Mutating an antibody Fv against Listeria ribosomal protein uS11

The target is small ribosomal subunit protein uS11 from Listeria monocytogenes serovar 1/2a: MARKTNTRKRRVKKNIESGIAHIRSTFNNTIVMITDTHGNALAWSSAGSLGFKGSRKSTPFAAQMAAESAAKSAQEHGLKTLEVTVKGPGSGREAAIRALQAAGLEVTAIKDVTPVPHNGCRPPKRRRV

The starting binder is an antibody Fv: VH: QVQLQESGPGLVKPSETLSLTCTVSGFSISSGDWHWVRQAPGKGLEWLGVILFNGYTKYNTPFTSRLTISVDTSKNQFSLKLSSVTAADTAVYYCARETGDPFSHWGQGTLVTVSS VL: EIVLTQSPDFQSVTPKEKVTITCRASQSVSKYLHWYQQKPDQSPKLLIKHASELVSGIPSRFSGSGSGTDFTLTINSLEAEDAATYYCQQAFLSPYTFGQGTKLEIK

Predicted structure:
């Protein structure tokens, strides 16, 4: 059983040569979304959507597979260069970045956008149960 | 307890297809990722590929045109077919389970000899 | 493809001595480097996962260290039963690859 992606986006081809890869790496999944420079989605994949389960979803191997899938799909739109933003503590972020480069995409910048608590602010409230 | 057992012919003629099955007992096949690894006599270990419970596969590059890994969830089995074999494909073939731990469970291995 | 190079290929060792085996990766594999022991006519057995985590049931004389490209497996006081071939394996990127092996013998 595989989770299906949004098929509408596969019907639209644009010549988008520059974009942004958004890598979200959590303890239980790695998600790779590729957008144009305005944030419009071109392609995405995740370890979960490929069929990895449990802790295997956060492995570098699974992250590589997700990034390869997303990169291949985005290259159908003409993508050549990327900035990469990474978010989260998961272990697959380096593997995903390398997979994008191995697919032939030029990575021009890498930014870690994981939130950092603001000095003098309380952390987000925890749910009470 | 989890056990993996390879089965299939031990002798295959050149140019034919090597076919093996790994039977998994103790856990559902959906509980792991399922690999084939081989070892030519006196040589090191070579990763062949992986299959997930839903049929997603990834193969080592030299094998992409000859290797098929498949899964039968109703039998709790996964299988390997390697076409157009030569003497270079003579090896002990292992099935292995990957979970949160790397290759924590291995079959005992089965020797497949490619010879006329 | 990430190439793993072990050193030495072969070592003859006196019981009770410390043994060190190295594994060098052609590019960083972070902590996703694992060590296996294989005795003759047996399947590989996982010893160390993620560079340094000792697997449950493995004697504490085994330890692993390293990150990135340089990794070490150590056997602090060799026992006769440790005569085997040892392999490192990376699980960072497809394809998974193994080192060429290090064979340990007892003098």
């Amino acid at each position: 059983m595989a989770r299906k992606t949004n098929t509408r986006k596969r019907r639209v081809k644009k010549n988008i040569e520059s974009g942004i890869a958004h890598i979200r790496s959590t303890f239980n999944n790695t998600i790779v979304m590729i957008t144009d420079t305005h944030g419009n989605a071109l392609a995405w994949s995740s370890a979960g959507s490929l069929g990895f389960k449990g802790s295997r979803k956060s492995t570098p191997f699974a992250a590589q597979m997700a990034a390869e899938s997303a990169a291949k799909s985005a290259q159908e739109h003409g993508l050549k260069t990327l900035e990469v933003t990474v978010k989260g503590p998961g272990s697959g972020r380096e593997a995903a970045i390398r997979a994008l480069q191995a697919a032939g995409l030029e990575v021009t910048a890498i930014k870690d956008v994981t939130p950092v608590p603001h000095n003098g602010c309380r952390p987000p409230k925890r749910r009470r149960v | 307890q989890v056990q993996l057992q390879e089965s299939g012919p031990g002798l295959v003629k050149p140019s034919e297809t090597l076919s093996l099955t790994c039977t998994v007992s103790g856990f559902s096949i959906s509980s792991g990722d399922w690999h084939w690894v081989r070892q030519a006599p006196g040589k090191g270990l070579e990763w062949l590929g992986v299959i997930l419970f839903n049929g997603y596969t990834k193969y080592n590059t030299p094998f992409t045109s000859r290797l098929t890994i498949s899964v039968d969830t109703s039998k709790n089995q996964f299988s390997l077919k390697l076409s157009s074999v030569t003497a270079a494909d003579t090896a002990v073939y292992y099935c292995a389970r990957e979970t949160g731990d790397p290759f924590s469970h291995w079959g005992q291995g089965t020797l497949v000899t490619v010879s006329s | 493809e990430i190439v793993l190079t072990q050193s030495p290929d072969f070592q003859s060792v006196t019981p009770k001595e410390k043994v060190t085996i190295t594994c060098r990766a052609s590019q960083s594999v972070s902590k996703y480097l694992h060590w296996y022991q294989q005795k003759p006519d047996q399947s590989p057995k996982l010893l160390i996962k993620h560079a340094s985590e000792l697997v449950s049931g493995i004697p504490s004389r085994f330890s692993g260290s390293g990150s990135g490209t340089d990794f070490t497996l150590t056997i602090n006081s060799l026992e006769a039963e440790d005569a085997a071939t040892y392999y490192c394996q990376q699980a960072f990127l497809s394809p998974y690859t193994f080192g060429q092996g290090t064979k340990l013998e007892i003098k």

Binder residues carry the prefix H: for the heavy chain or L: for the light chain, and target residues have none. Numbering is sequential along each chain.

The site is largely helical. The heavy chain meets the stretch from Leu50 to Arg56, along with Phe61, Met65 and Glu68. The light chain covers Pro60, Phe61 and Gln64 and reaches Ala95 and Arg98. All structures and binding outcomes here are computed predictions, not measurements. Each candidate is made from the best design so far, called the baseline, and compared with it.

Problem: In CDR-H1, H:Asp33 lies against Phe52 and forms a salt bridge with Arg56. What does H:D33Q do?

Solution: The candidate ranks lower and is dropped. The glutamine keeps the Phe52 contact and hydrogen-bonds to the Gly51 backbone, but the salt bridge is gone. The pose shifts, and H:Trp47 and H:Val50 leave Phe61. The negative charge probably helps anchor the binder.

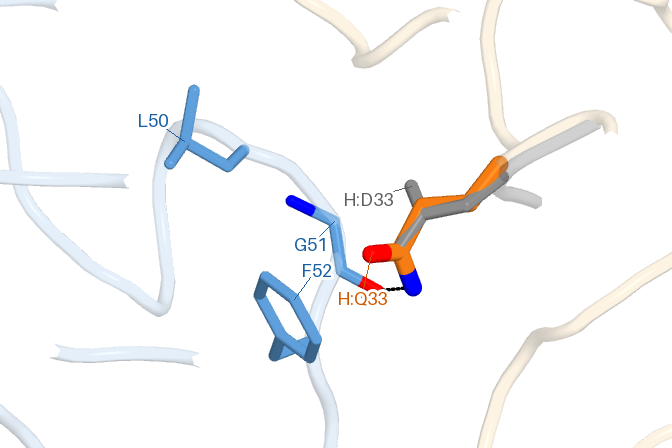
H:D33Q near Leu50, Gly51 and Phe52, with the old binder overlaid on the new pose, the old side chain gray, the new one orange and target residues blue. Dashes in these pictures mark polar contacts in a single prediction; the text counts only contacts that most of the models share.

Problem: How does H:D33E fare at the same position, beside Phe52 and Arg56?

Solution: The modelled interface improves, and this becomes the baseline. Glutamate keeps both the packing and the salt bridge, while H:Asn54 gains a hydrogen bond to the Ser49 backbone and L:Leu93 reaches Pro60. Since the similarly sized glutamine ranks lower, extra length seems useful only with the charge.

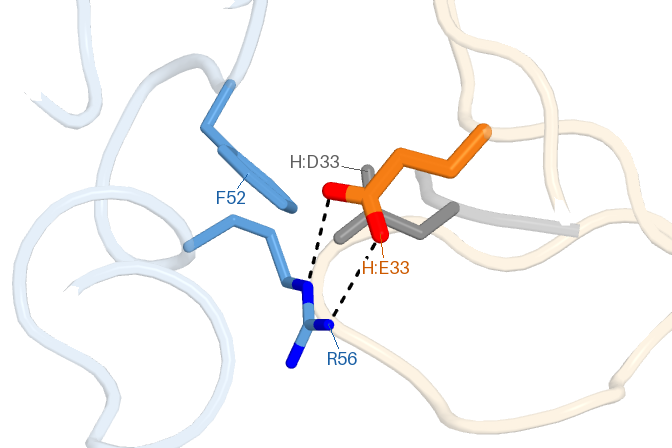
H:D33E beside target Phe52 and Arg56.

Problem: The backbone of H:Ser30 in CDR-H1 hydrogen-bonds to Lys53, and L:Leu93 in CDR-L3 touches Pro60, Gln64 and Ala95. What follows from H:S30W/L:L93E?

Solution: This candidate is expected to be a far weaker binder and is discarded. It cannot be placed reliably on the target, so its contacts explain nothing. A charge in partly nonpolar surroundings or a bulky tryptophan could be responsible.

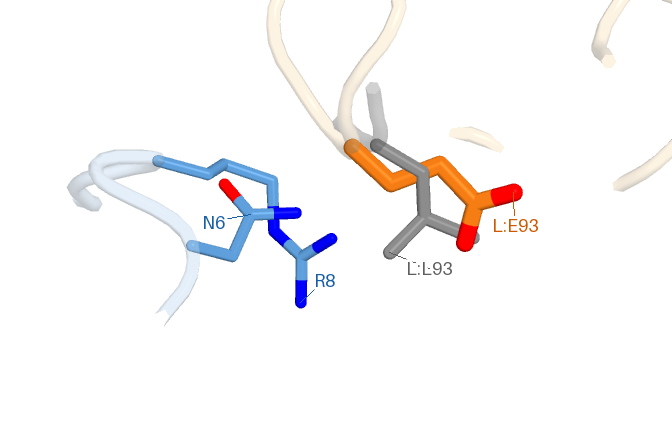
L:L93E with target Asn6 and Arg8, the old binder overlaid on the new pose.

Problem: H:Asn54 in CDR-H2 hydrogen-bonds to the backbone of Ser49 and Leu50. What is the effect of H:N54D?

Solution: The mutation is computed to be unfavorable, so the baseline stands. Aspartate loses both bonds and only grazes Gly51 and Lys53. Unlike asparagine, it cannot donate a hydrogen bond to a backbone carbonyl, which is likely what this spot calls for.

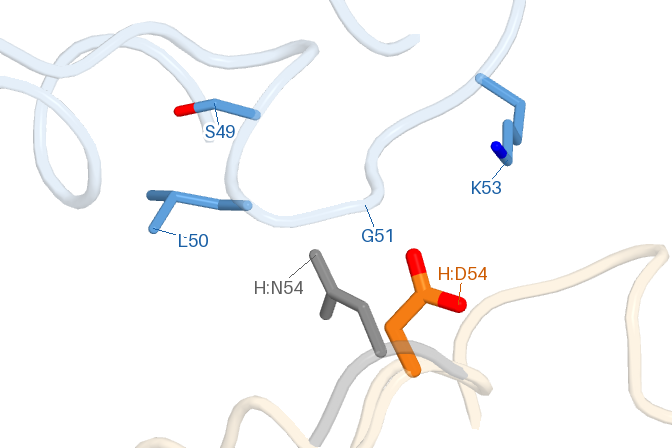
H:N54D among target Ser49, Leu50, Gly51 and Lys53.

Problem: While H:Asn54 holds that backbone, L:Ser94 in CDR-L3 rests on Phe61 and bonds to Gln64 through its own backbone. How does H:N54T/L:S94G compare?

Solution: It ranks far higher, and both mutations enter the baseline. Threonine keeps the hydrogen bond to Leu50 and also packs against that residue. Glycine retains the Gln64 bond, H:Lys58 gains contact with Phe61, and H:Tyr56 leaves Met65. Threonine's hydroxyl and methyl may suit Leu50, and glycine may make room around Phe61, but their contributions cannot be separated.

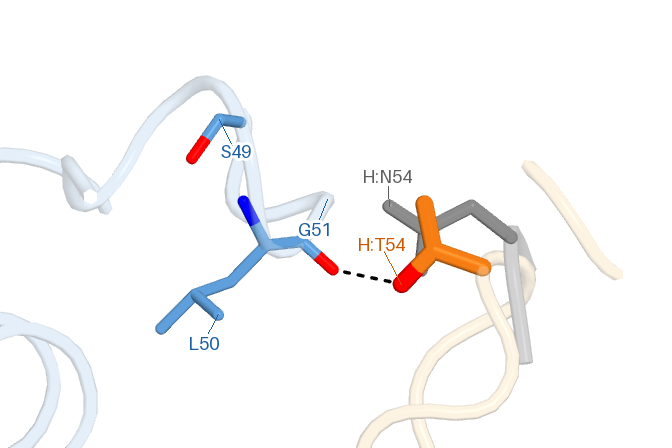
H:N54T next to target Ser49, Leu50 and Gly51.

Problem: L:Leu93 now sits against Pro60 and Gln64. What happens with L:L93Y?

Solution: The ranking is about the same, and leucine stays. Tyrosine contacts Gln64, Ala95 and Arg98 and hydrogen-bonds to the Ala99 backbone. It gives up Pro60, however, and L:Phe92 loses its backbone bond to Phe61, so gains and losses may cancel.

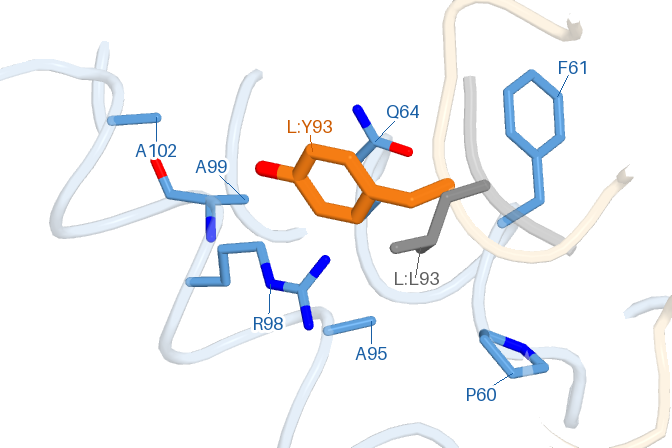
L:L93Y with target Pro60, Gln64, Ala95, Arg98 and Ala99.

Problem: L:Phe92 in CDR-L3 covers Pro60 and bonds backbone to backbone with Phe61, next to L:Leu93 on Pro60 and Gln64. What comes of L:F92Y/L:L93Y?

Solution: The pair is predicted to impair binding severely and is not kept. No dependable pose emerges. Because L:L93Y alone is neutral, the cause appears to be either L:F92Y or the combination.

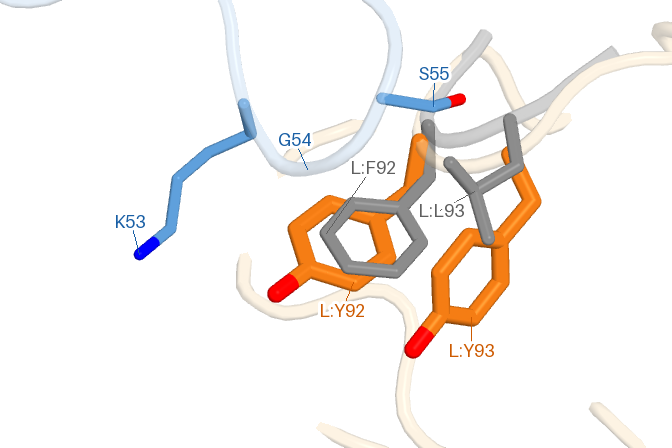
L:F92Y/L:L93Y with target Lys53, Gly54 and Ser55, the old binder overlaid on the new pose.

Problem: What does L:F92Y do by itself, at that contact with Pro60 and Phe61?

Solution: Predicted binding is essentially unchanged, and the baseline is retained. Tyrosine reproduces both contacts of phenylalanine, while H:Val50 and H:Tyr56 pick up Met65. Each tyrosine is thus tolerated alone, which suggests that the loop cannot accommodate both in this pose.

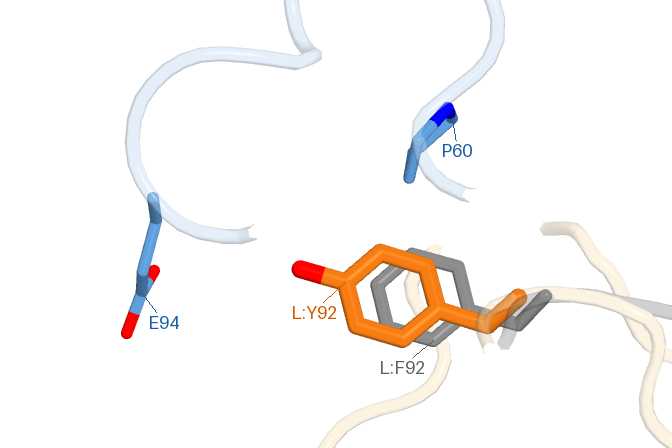
L:F92Y near target Pro60 and Glu94.

Problem: L:L93M puts a flexible, unbranched side chain where leucine touches Pro60 and Gln64. How does it rank?

Solution: It comes out roughly level with the baseline and is not adopted. Methionine keeps Gln64 and trades Pro60 for Ala95. This position seems to accept several large uncharged side chains.

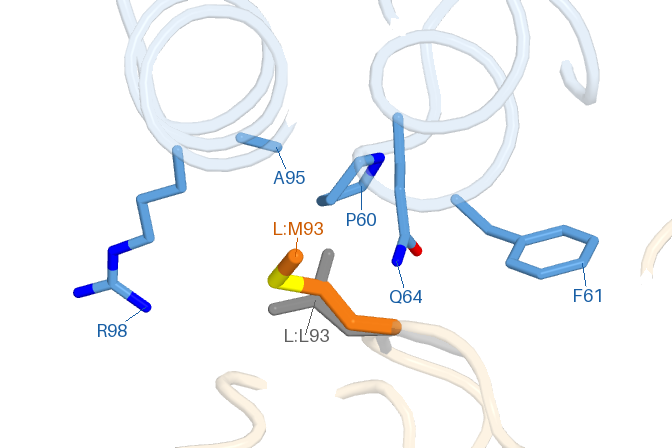
L:L93M with target Pro60, Gln64 and Ala95.

Problem: H:Thr99 in CDR-H3 makes only glancing contact with Arg56. What does H:T99W bring?

Solution: The mutation is computed to be about neutral, so threonine remains. Tryptophan reaches Lys53, but contact with a flexible lysine may be worth little.

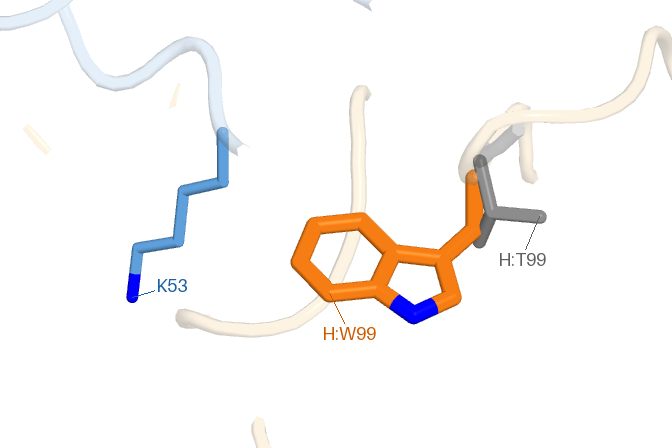
H:T99W beside target Lys53.

Problem: L:Gly94 engages the target through a backbone hydrogen bond to Gln64. What is the result of L:G94M?

Solution: The modelled interface deteriorates sharply, and glycine is kept. Methionine preserves the bond and lies against Phe61 and Met65, but H:Lys58 loses its packing against both, and H:Val50 loses Phe61. The new side chain appears to compete for space the heavy chain already uses.

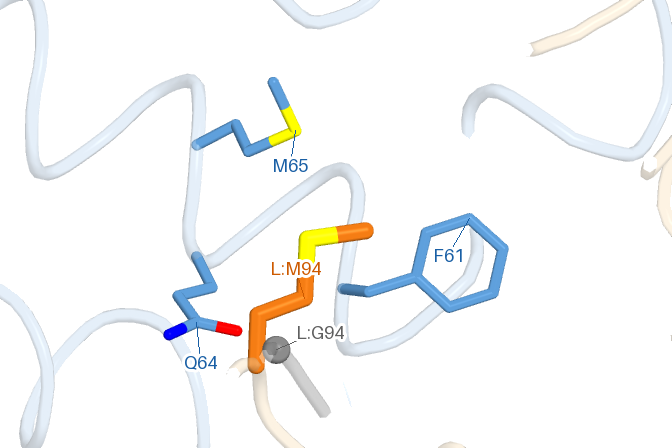
L:G94M among target Phe61, Gln64 and Met65.

Problem: How about L:G94Q, a polar replacement for the same Gln64-bonded glycine?

Solution: It too ranks far lower and is set aside. The pose is too uncertain for contacts to be read. With polar and nonpolar replacements faring alike, size is the likelier cause.

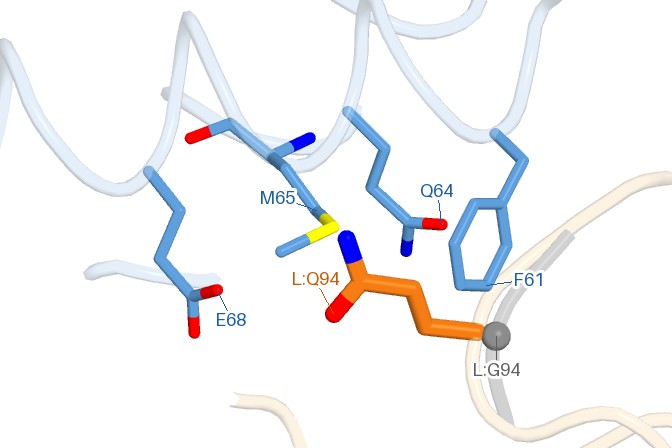
L:G94Q with target Phe61, Gln64, Met65 and Glu68.

Problem: H:Lys58 in CDR-H2 runs along Phe61 and Met65 and makes a salt bridge with Glu68. What does H:K58V change?

Solution: The candidate is expected to be a weaker binder, so lysine stays. Valine holds only Met65, and H:Val50 also loses Phe61, although H:Tyr56 gains contacts with Met65 and Ser69. Lysine probably suits this spot because its long hydrocarbon stem covers nonpolar surface while its tip reaches the acid.

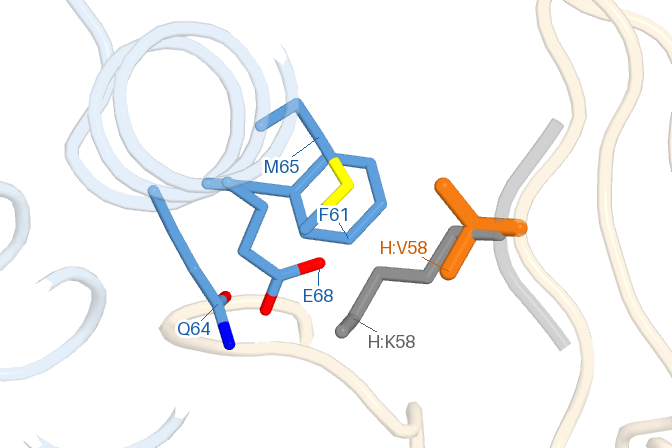
H:K58V facing target Phe61, Gln64, Met65 and Glu68.

Problem: H:Phe53 in CDR-H2 leans on Gly51 and Lys53, and L:Gly94 bonds to Gln64. Where does H:F53Y/L:G94A land?

Solution: It probably ranks lower, and the baseline is kept. Tyrosine makes the same contacts as phenylalanine. Alanine retains the Gln64 bond and touches Phe61, which H:Lys58 again loses. This resembles the crowding inferred for methionine, though neither mutation is tested alone.

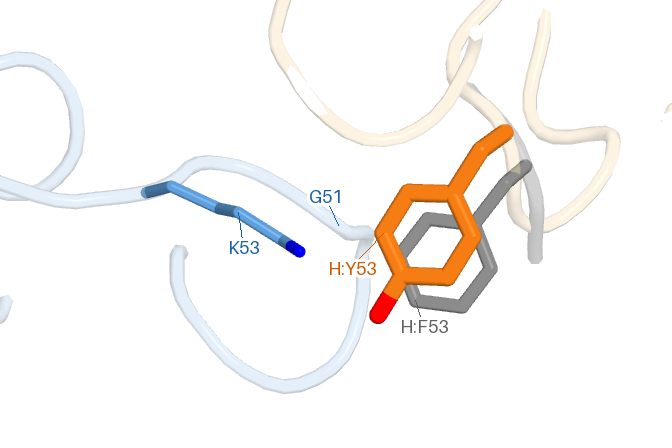
H:F53Y against target Gly51 and Lys53.

Problem: H:Gly100 in CDR-H3 just brushes Ser55 and Arg56. What does H:G100S do?

Solution: It is predicted to improve binding slightly and joins the baseline. Serine stays at the fringe of the same residues, so the contacts do not explain the gain.

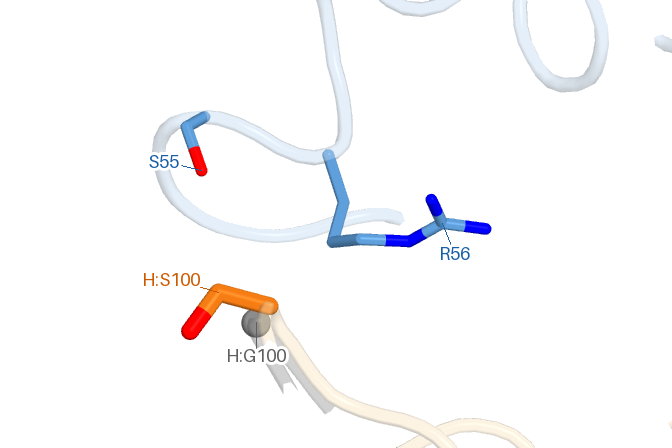
H:G100S near target Ser55 and Arg56.

Problem: With H:Ser100 in place, L:Leu93 still meets Pro60 and Gln64. How does L:L93Y fare on this baseline?

Solution: Once more the ranking hardly moves, and leucine is retained. Tyrosine again leaves Pro60, touches Gln64, Ala95 and Arg98, and bonds to the Ala99 backbone, while H:Ser30 gains a backbone bond to Lys53. Additional contacts need not mean stronger predicted binding.

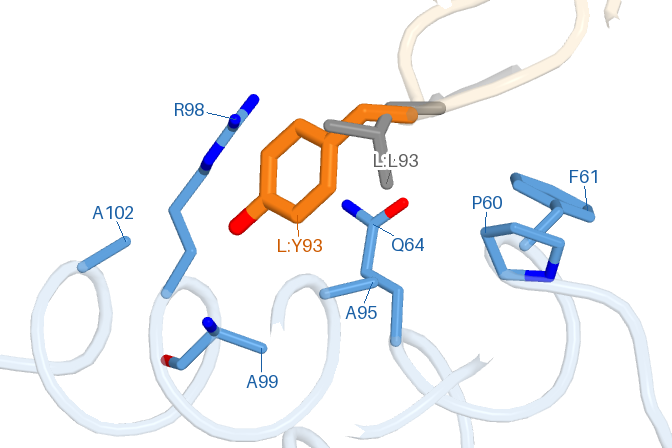
L:L93Y amid target Pro60, Gln64, Ala95, Arg98 and Ala99.

The best design overall carries H:D33E/H:N54T/H:G100S/L:S94G, ranks far higher than the start and has a confidently predicted interface. Its sequence is: VH: QVQLQESGPGLVKPSETLSLTCTVSGFSISSGEWHWVRQAPGKGLEWLGVILFTGYTKYNTPFTSRLTISVDTSKNQFSLKLSSVTAADTAVYYCARETSDPFSHWGQGTLVTVSS VL: EIVLTQSPDFQSVTPKEKVTITCRASQSVSKYLHWYQQKPDQSPKLLIKHASELVSGIPSRFSGSGSGTDFTLTINSLEAEDAATYYCQQAFLGPYTFGQGTKLEIK

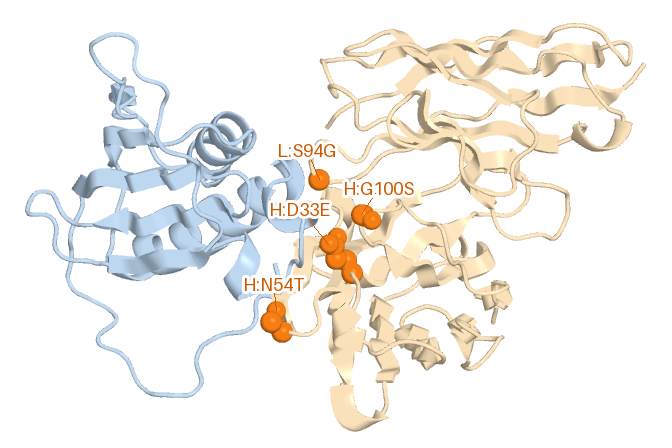
The whole final complex, with the target pale blue, the binder pale orange and side chains that differ from the start as orange spheres.

What does this target want from a binder? The predictions favor a nonpolar center flanked by matching charges. Arg56 pairs with H:Glu33, where glutamate ranks above aspartate and aspartate above glutamine, and in the final model it also pairs with H:Glu98. Glu68 pairs with H:Lys58, whose long side chain joins H:Val50 and L:Tyr96 around Phe61.

Along Leu50 to Lys53, the favored design packs with H:Leu52, H:Phe53 and H:Tyr56 and places a neutral hydrogen-bond donor, H:Thr54, by the target backbone. In CDR-L3 it has an aromatic ring, L:Phe92, on Pro60, a large uncharged neighbor such as L:Leu93, and backbone bonds to Phe61 and Gln64. The largest gain comes from H:Thr54 and L:Gly94 together, with a slight, unexplained addition from H:Ser100.

The predictions argue against removing the charge of H:Glu33 or H:Lys58, putting aspartate in place of H:Thr54, or replacing L:Gly94 with a long side chain, and perhaps even with alanine. They also disfavor H:S30W/L:L93E, and L:F92Y/L:L93Y even though each tyrosine alone is tolerated.